# An antibody Fv against putative replication factor A protein 3

The target was putative replication factor A protein 3 from Pulicidae, possibly a single domain of it.

Target sequence: MTVKKANGAYMRTCNGMVSLTGLVNNVDSSGRYLNIETTDKINVKVVLNEPLSEALHGWVEIVGQPMGKDTINCSQYVIIQAEKDAEEFDVKAYNYLVHLLNNAHDAFLFEP

Starting Fv, numbered sequentially along each chain: VH: EVKLHQSGAELVNPGASVKISCKAPGYNLATYYFEWVKQRPGHGLEWIGEILSILGKTNYNEKFKDKATFTADTSSNTAYMQLSSLTSDDSAVYYCAKGSYDYWGQGTTVTVSS VL: DIELTQSPSSMYASLGERVTITCKASQDIRKYLNWFQQKPGKSPKTLIYHANLLADGVPSRFSGSGSGQDYSLIISSLEFEDMGIYYCLQDYSDPETFGGGTKLELK

Co-folded model of the target and the binder:
Amino acid sequence: MTVKKANGAYMRTCNGMVSLTGLVNNVDSSGRYLNIETTDKINVKVVLNEPLSEALHGWVEIVGQPMGKDTINCSQYVIIQAEKDAEEFDVKAYNYLVHLLNNAHDAFLFEP
Amino acid sequence: EVKLHQSGAELVNPGASVKISCKAPGYNLATYYFEWVKQRPGHGLEWIGEILSILGKTNYNEKFKDKATFTADTSSNTAYMQLSSLTSDDSAVYYCAKGSYDYWGQGTTVTVSS
Amino acid sequence: DIELTQSPSSMYASLGERVTITCKASQDIRKYLNWFQQKPGKSPKTLIYHANLLADGVPSRFSGSGSGQDYSLIISSLEFEDMGIYYCLQDYSDPETFGGGTKLELK
Repeated sequence: MTVKKANGAYMRTCNGMVSLTGLVNNVDSSGRYLNIETTDKINVKVVLNEPLSEALHGWVEIVGQPMGKDTINCSQYVIIQAEKDAEEFDVKAYNYLVHLLNNAHDAFLFEP
Repeated sequence: EVKLHQSGAELVNPGASVKISCKAPGYNLATYYFEWVKQRPGHGLEWIGEILSILGKTNYNEKFKDKATFTADTSSNTAYMQLSSLTSDDSAVYYCAKGSYDYWGQGTTVTVSS
Repeated sequence: DIELTQSPSSMYASLGERVTITCKASQDIRKYLNWFQQKPGKSPKTLIYHANLLADGVPSRFSGSGSGQDYSLIISSLEFEDMGIYYCLQDYSDPETFGGGTKLELK
């Protein structure tokens, strides 16, 4: 199944499962909720299937089902960049890719 | 403890304006959608609109676009809804809520006198 | 605007009974339908997100189902604390719209 890449702005309009990338702000005290700031600076609450036993930081990819405008039900996650000051994730390139993917269907579908 | 706290009840004259506040201590209001909802007895719930101030985004229900105005003050971490040109139809309980509706304010009762 | 029609508008049910409340949308809303419970004098409380995802802290006797235009909230075994008014909300398309509500009363 192809999972559509999104950011905060596009997460609401995506059909089904999305891939959402963000910088971890914190994990709540229960370990069940991860708070991330998306590449377009929207705070999103990530509902985890398994509680985390320790802090998580850095850039992560969340694959999951949006539950509204600012919440996603996480199926799986991948740590992209564990260190905050390491090589920085290219948020501008990511947001540009998200924009292209969300508008490419119309352009591709009607190109001669 | 993250909670939404709304300003107190208002008794106002027809034609006046009222400004309802919604405070969100403990998190940055600018980076979340905030929803505004109206509830009148016998009319259920109506979505007034939403604000996401970090992107400068407001979305109004067309029914309320000339009635309601959303603002936010990030320094006080407070969202506001102003209701103008009040009539008896505006007598209601007004709620703010976080964009996923996992937190609601306690409601603000507005009563427009006859 | 997308219209949501809840059925029934009110109902009586006995403790332990299975309760089903329906919400029909005027168009396909792709499971962007949420369920709320409101008790007298209180703010609404979210029960179900995205047609069938149970909100945190909500008892497992609550469940949701549906797709397209037709959605249901199910209480598998009614408890005293479940009395109140239930609303559906679509957040698929602006303006967001609520159903008319279903009042659930003890028989």

All structures and all shifts in binding described here were computed, and none was checked by experiment.

## CDR-H1 and the target strand at Asn43

Step 1 combined VH Y32T, VH Y33D and VL Y49W, and what they did, basically, was reduce predicted binding. In the starting design, VH Tyr32 lay against target Asn43, VH Tyr33 against target Lys69, and the framework residue VL Tyr49 against target Met67. The variant could not be placed reliably on the target, so its contacts were unknown. Losing the CDR-H1 rings may have removed useful packing, but the bulkier VL tryptophan could also have contributed. The starting sequence remained the working design.

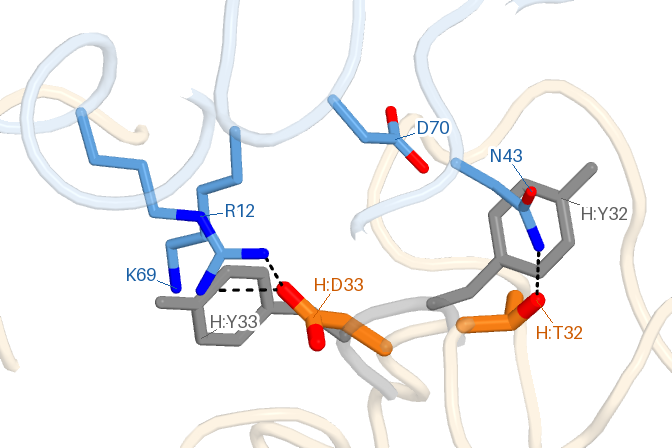
VH Y33D and Y32T near target Arg12, Asn43, Lys69 and Asp70, with old side chains in gray, new ones in orange and target residues in blue. Throughout, dashed lines are the polar contacts of just the one model drawn; the text counts only contacts that most of the models share.

In step 2, VH T31Q in CDR-H1 greatly strengthened predicted binding to the target. VH Thr31 had hydrogen-bonded to target Asn43, including a backbone-to-backbone bond. Glutamine preserved that bonding, packed against Asn43, and added hydrogen bonds to target Glu37 and the backbone of target Lys41. Its longer side chain ends in an amide that can both donate and accept hydrogen bonds, which probably suited these polar strands. Nearby, VH Tyr32 and Lys98 settled against target Asp70, and VH Ser100 gained a bond to that residue's backbone. This variant became the working design.

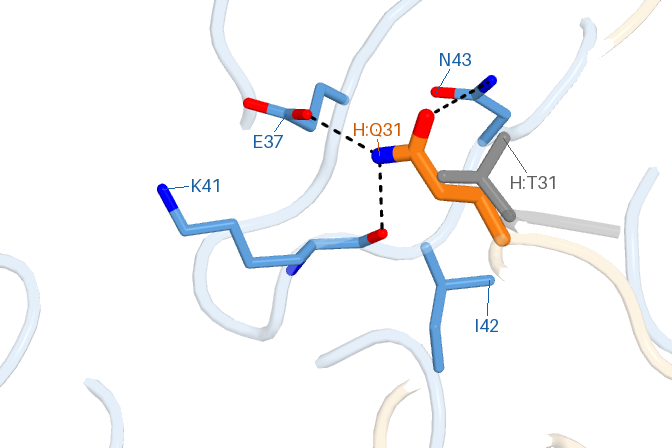
VH T31Q beside target Glu37, Lys41, Ile42 and Asn43.

## CDR-H2 and the target loop at Asp70

Step 3 brought together VH Y32V, K57L and S100D, giving what was predicted to be a much worse binder. VH Val32 only grazed target Asn43 and Asp70, where the tyrosine had packed. VH position 57 had no lasting target contact as either lysine or leucine. In CDR-H3, Ser100 had hydrogen-bonded to target Asp70 and Thr71. The new aspartate packed along target Gly68 to Asp70 and bonded to Thr71 and the backbone from Lys69 to Thr71, but put its negative charge near Asp70. VH Gln31 also lost a hydrogen bond to target Asn43. This step alone could not separate these effects, and none of the changes was kept.

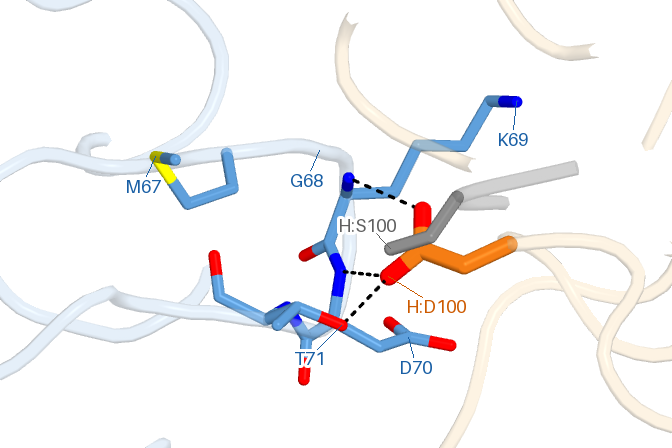
VH S100D against the target segment from Met67 to Thr71.

Step 4 tried VH L55F, which, as a variant of the working design, was a weaker binder in the prediction. Leucine at this CDR-H2 position had only brushed target Ala9, Asp40 and Ile42, whereas phenylalanine packed against them. Elsewhere, VH Gln31 gained packing on target Lys41, while VH Ser100 lost its bond to the backbone of target Asp70. The added contact did not explain the loss, although a large nonpolar ring may have been a poor neighbour for the charged Asp40. Leucine was retained.

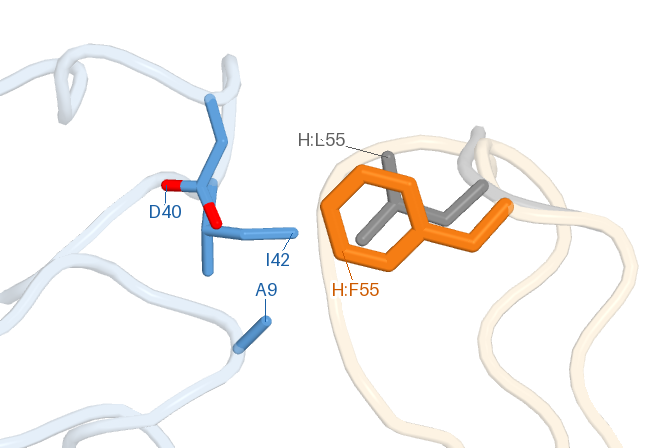
VH L55F beside target Ala9, Asp40 and Ile42.

In step 5, the predicted outcome of VH Y32V, I54V and S100D for engagement of the target was a loss. VH Val32 again fell short of proper packing on target Asn43 and Asp70. VH Val54 rested on target Lys41 as isoleucine had, and VH Asp100 made the same loop contacts as in step 3. Hydrogen bonds from VH Gln31 to target Asn43 and from VL Asp56 to target Tyr33 disappeared. The variant was set aside.

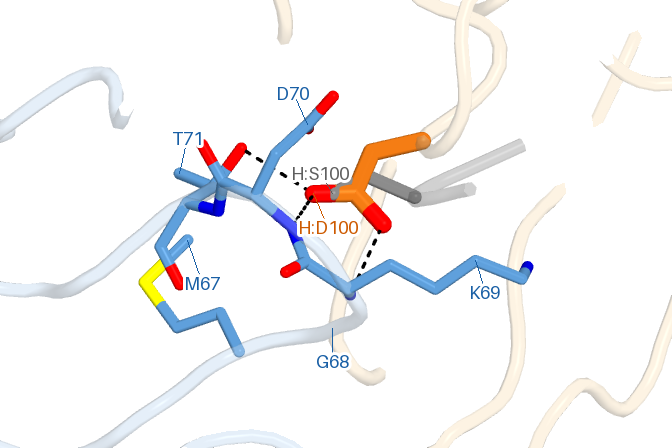
VH S100D with target Gly68, Lys69, Asp70 and Thr71.

Step 6 made VH S100D alone, and it essentially left predicted binding as it was. Compared with serine, aspartate added packing on target Gly68, Lys69 and Asp70 and extended the backbone hydrogen bonding to Lys69 and Thr71. A carboxylate is a good acceptor for a loop's backbone amides, but this one sat near the like charge of target Asp70. VH Lys98 also stopped packing on Asp70, and VH Gln31 lost a bond to target Asn43. The gains and costs seemed to cancel, and the working design kept its serine.

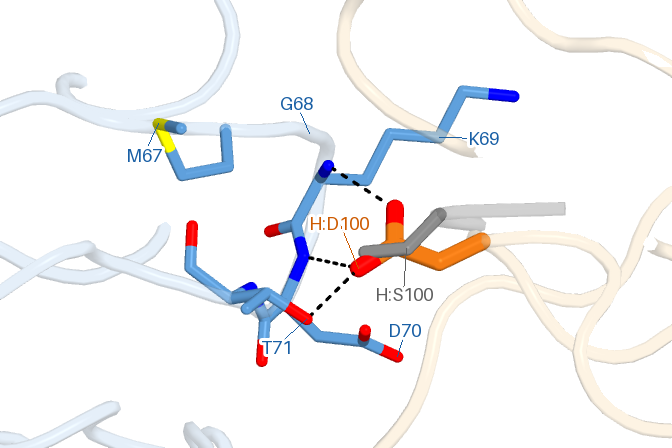
VH S100D next to target residues Met67 through Thr71.

In step 7, VH I54V on its own also left predicted binding about level. Both side chains packed on target Lys41, so isoleucine's extra carbon appeared unnecessary. VH Ser100 lost its bonds to target Thr71 and the Asp70 backbone, with no evident penalty. The change was not adopted. With I54V and S100D each neutral alone, Y32V became the likeliest cause of the loss in step 5, and a plausible contributor in step 3.

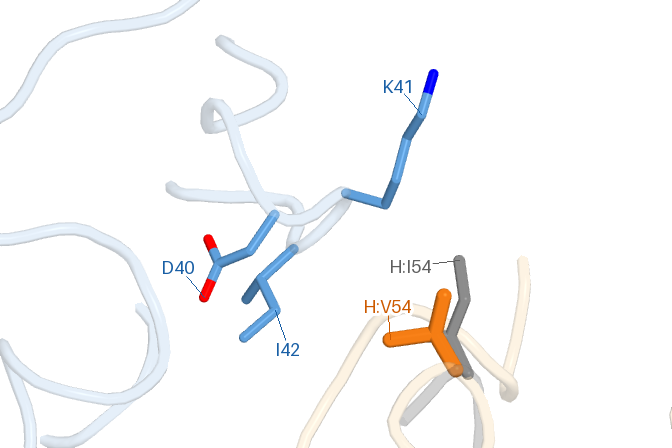
VH I54V beside target Asp40, Lys41 and Ile42.

## CDR-H1 and the target residues around Lys41

Step 8 combined VH Q31H, VH E35Y and VL L53T, probably a neutral set according to the prediction. VH His31 kept the backbone bonds to target Lys41 and Asn43 and packed on both residues, but lacked glutamine's other bonds to Glu37 and Asn43. VH Tyr35 gave up the glutamate's salt bridge to target Lys69 and hardly reached it. VL Thr53 still packed on target Met67, though no longer on Asn73. The salt bridge between VH Lys98 and target Asp70 was lost too.

New contacts may have compensated, since VH Tyr32 hydrogen-bonded to target Asn43 and VL Tyr32 packed on target Met67 and Gly68. The working design did not change.

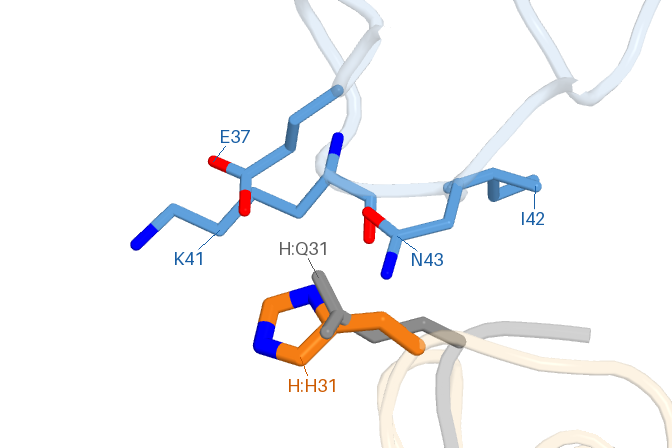
VH Q31H among target Glu37, Lys41, Ile42 and Asn43.

Step 9 introduced VH Q31N, and the variant was predicted to be a weaker binder than the working design. Asparagine carries the same amide as glutamine on a chain one carbon shorter. It kept the backbone bonds to target Lys41 and Asn43 and packed on Ile42, but lost the other bonds to Glu37 and Asn43, as well as the packing on Asn43. VH Ser100 also lost its bond to the target Asp70 backbone. Reach and packing probably mattered together, since histidine had lacked the same side-chain bonds but still covered Asn43, albeit alongside other changes. Glutamine stayed.

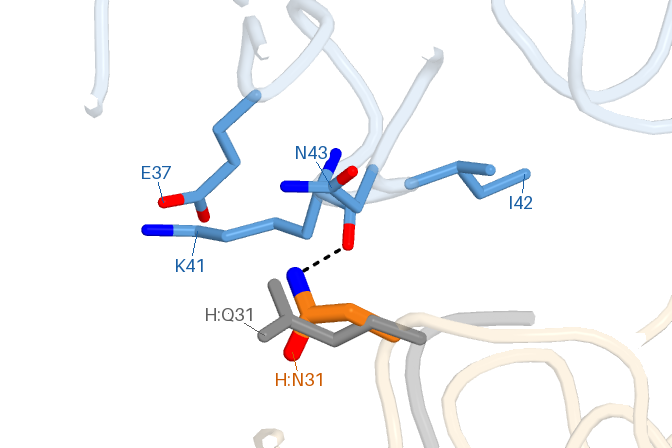
VH Q31N near target Glu37, Lys41, Ile42 and Asn43.

## The VL loops and the central VH contacts

In step 10, the predicted outcome of VH I54V, VH S100D and VL R30D was an improvement. VH Val54 kept the packing on target Lys41, and neighbouring VH Leu55 now packed on target Asp40. VH Asp100 again bonded along the target backbone from Lys69 to Thr71, while VH Gln31 again lost a bond to target Asn43. In CDR-L1, Arg30 had only skimmed target Asn15, and the aspartate made no persistent contact.

The contacts offered no clear reason for the gain. Because each VH change had been neutral alone, the VL charge reversal may have helped, perhaps through longer-range electrostatics, but it was never tested separately. All three changes entered the working design.

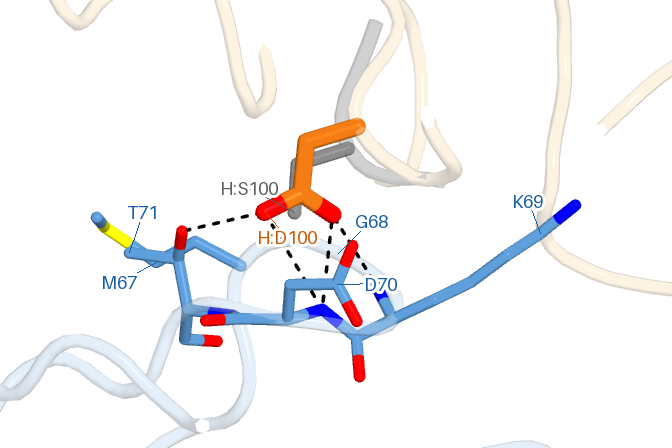
VH S100D alongside target Met67, Gly68, Lys69, Asp70 and Thr71.

Step 11 made VH Y32D, VH Y33K and VL Y32N, which together sharply reduced predicted binding. In the working design, VH Tyr32 packed on target Asn43 and Asp70, and VH Tyr33 on target Arg12 and Lys69. VL Tyr32 hydrogen-bonded to target Gln65 and the Gly16 backbone. No dependable pose emerged for the variant. Besides removing the rings, the changes would have put an acid near target Asp70 and a base near target Arg12 and Lys69, so repulsion was a plausible factor. They were discarded.

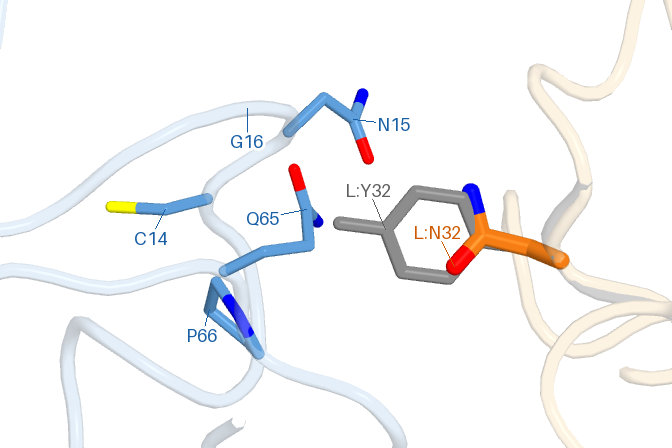
VL Y32N, overlaid on the earlier design's pose, near target Cys14, Asn15, Gly16, Gln65 and Pro66.

In step 12, VL L53H, A55E and D91G strengthened predicted binding to the target. In CDR-L2, His53 packed on target Met67 as leucine had, and neither alanine nor glutamate at position 55 held a target contact. In CDR-L3, Asp91 had lightly touched target Gly68, and glycine lost even that. The only added contact was VH Asp100 packing on target Lys69. Removing the VL aspartate might have eased the fit around this target loop, but the contacts explained little and no single change could be credited. All three were carried forward.

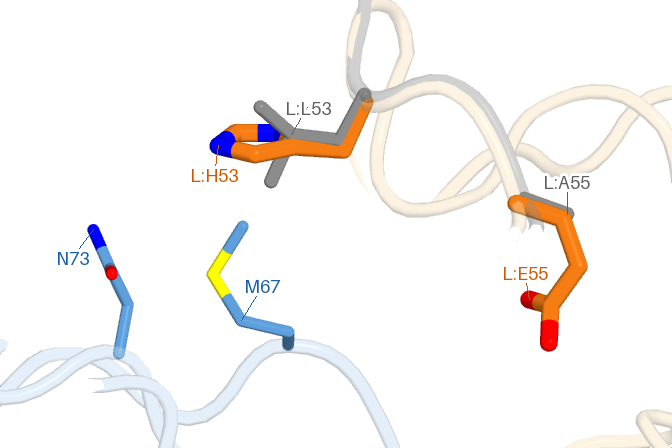
VL L53H and A55E near target Met67 and Asn73.

Step 13 combined VH Y33W, E50R and D100E, and the prediction pointed to a far worse binder. VH Glu50 had formed salt bridges with target Arg12 and Lys69, the residues on which VH Tyr33 packed. VH Asp100 had fitted along the target backbone from Lys69 to Thr71. The variant's binding position was too uncertain to give contacts. An arginine facing positive target residues was the most obvious suspect, though the larger ring and longer acid could also have disturbed the fit. The working design stood.

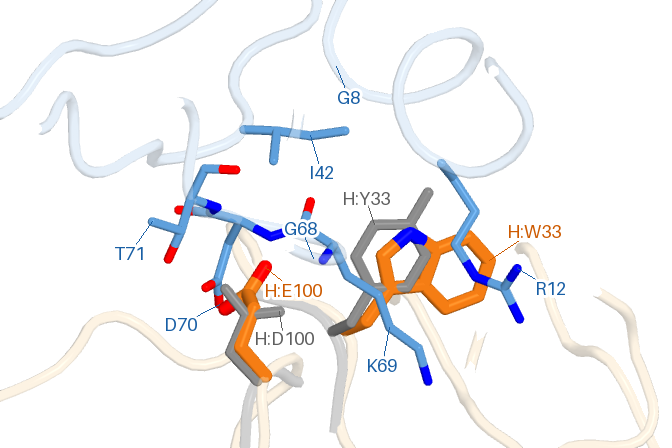
VH D100E and Y33W, overlaid on the earlier design's pose, near target Arg12, Ile42, Lys69, Asp70 and Thr71.

Step 14 tried VH L55S, VH Y101W and VL Y92V, yielding a weaker predicted binder than the working design. VH Ser55 lost leucine's packing on target Asp40, and VH Trp101 lost the tyrosine's faint contact with target Lys69. VL Val92 scarcely reached target Asn15, on which the tyrosine had packed. VH Tyr32 gained a hydrogen bond to target Asn43, but this apparently did not offset the thinner packing. The changes were dropped.

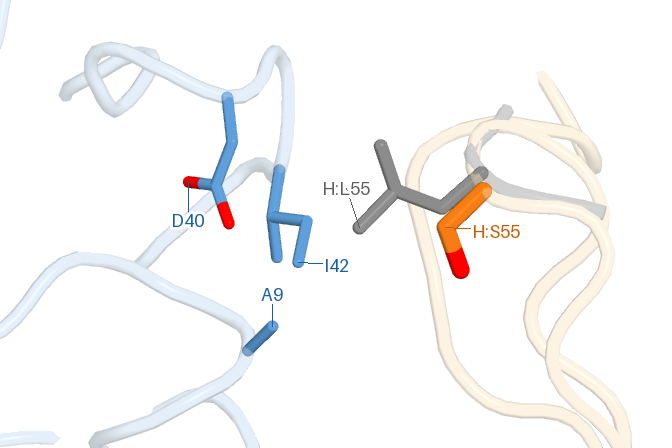
VH L55S near target Ala9, Asp40 and Ile42.

In step 15, the predicted outcome of VH Y32F, L52M and G99L was a large loss. VH Tyr32 had packed on target Asn43 and VH Leu52 on target Ile42, while VH Gly99 lay just within reach of target Lys69 and Asp70. The variant had no trustworthy pose. Leucine at position 99 may have crowded the target loop or reshaped CDR-H3, but the missing tyrosine hydroxyl and the more flexible methionine could not be cleared. None was kept.

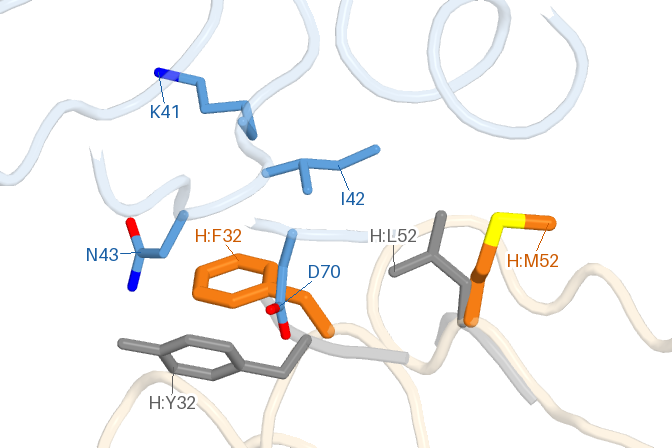
VH Y32F and L52M, overlaid on the earlier design's pose, near target Lys41, Ile42, Asn43 and Asp70.

## The interface as a whole

The best design came from step 12 and carried VH T31Q, I54V and S100D with VL R30D, L53H, A55E and D91G. It had a confidently modelled interface and was predicted to bind far better than the starting Fv.

Final sequence: VH: EVKLHQSGAELVNPGASVKISCKAPGYNLAQYYFEWVKQRPGHGLEWIGEILSVLGKTNYNEKFKDKATFTADTSSNTAYMQLSSLTSDDSAVYYCAKGDYDYWGQGTTVTVSS VL: DIELTQSPSSMYASLGERVTITCKASQDIDKYLNWFQQKPGKSPKTLIYHANHLEDGVPSRFSGSGSGQDYSLIISSLEFEDMGIYYCLQGYSDPETFGGGTKLELK

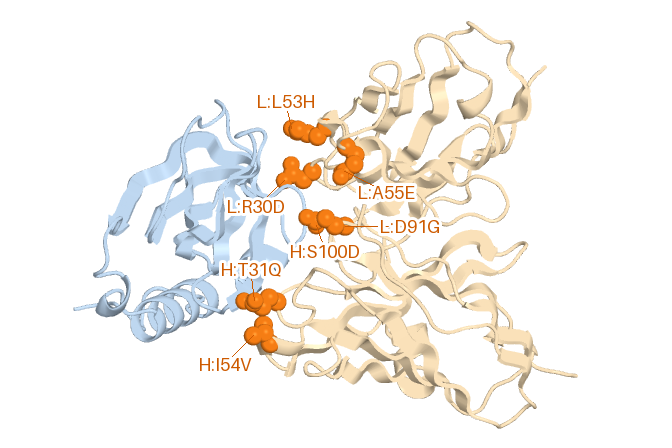
The final complex, with the target in pale blue, the binder in pale orange and side chains that differ from the start as orange spheres.

The predictions most clearly favored a long polar side chain at VH position 31, where glutamine spanned target Glu37, Lys41 and Asn43. Threonine and asparagine did worse, and histidine was tolerated in one combination. They also favored keeping tyrosine at VH positions 32 and 33, against target Asn43 and against target Arg12 and Lys69 respectively. Every variant replacing either tyrosine lost ground, although always with other changes present.

Target Arg12 and Lys69 were met by acids, namely VH Glu35 and Glu50 and VL Asp94 and Glu96, of which Glu35 appeared replaceable. The neighbouring target loop accepted a short hydrogen-bonding residue, serine or aspartate, at VH position 100, with VH Lys98 pairing with target Asp70. Medium aliphatic side chains at VH positions 52, 54 and 55 suited the target stretch from Asp40 to Ile42. On the VL side, Tyr49, His50 and His53 covered target Met67, while Tyr32 and Tyr92 met the target loop around Asn15.

The predictions argued against phenylalanine at VH position 55. Less directly, they disfavored positive charge facing target Arg12 and Lys69, small replacements for the contacting tyrosines, and bulk at VH position 99.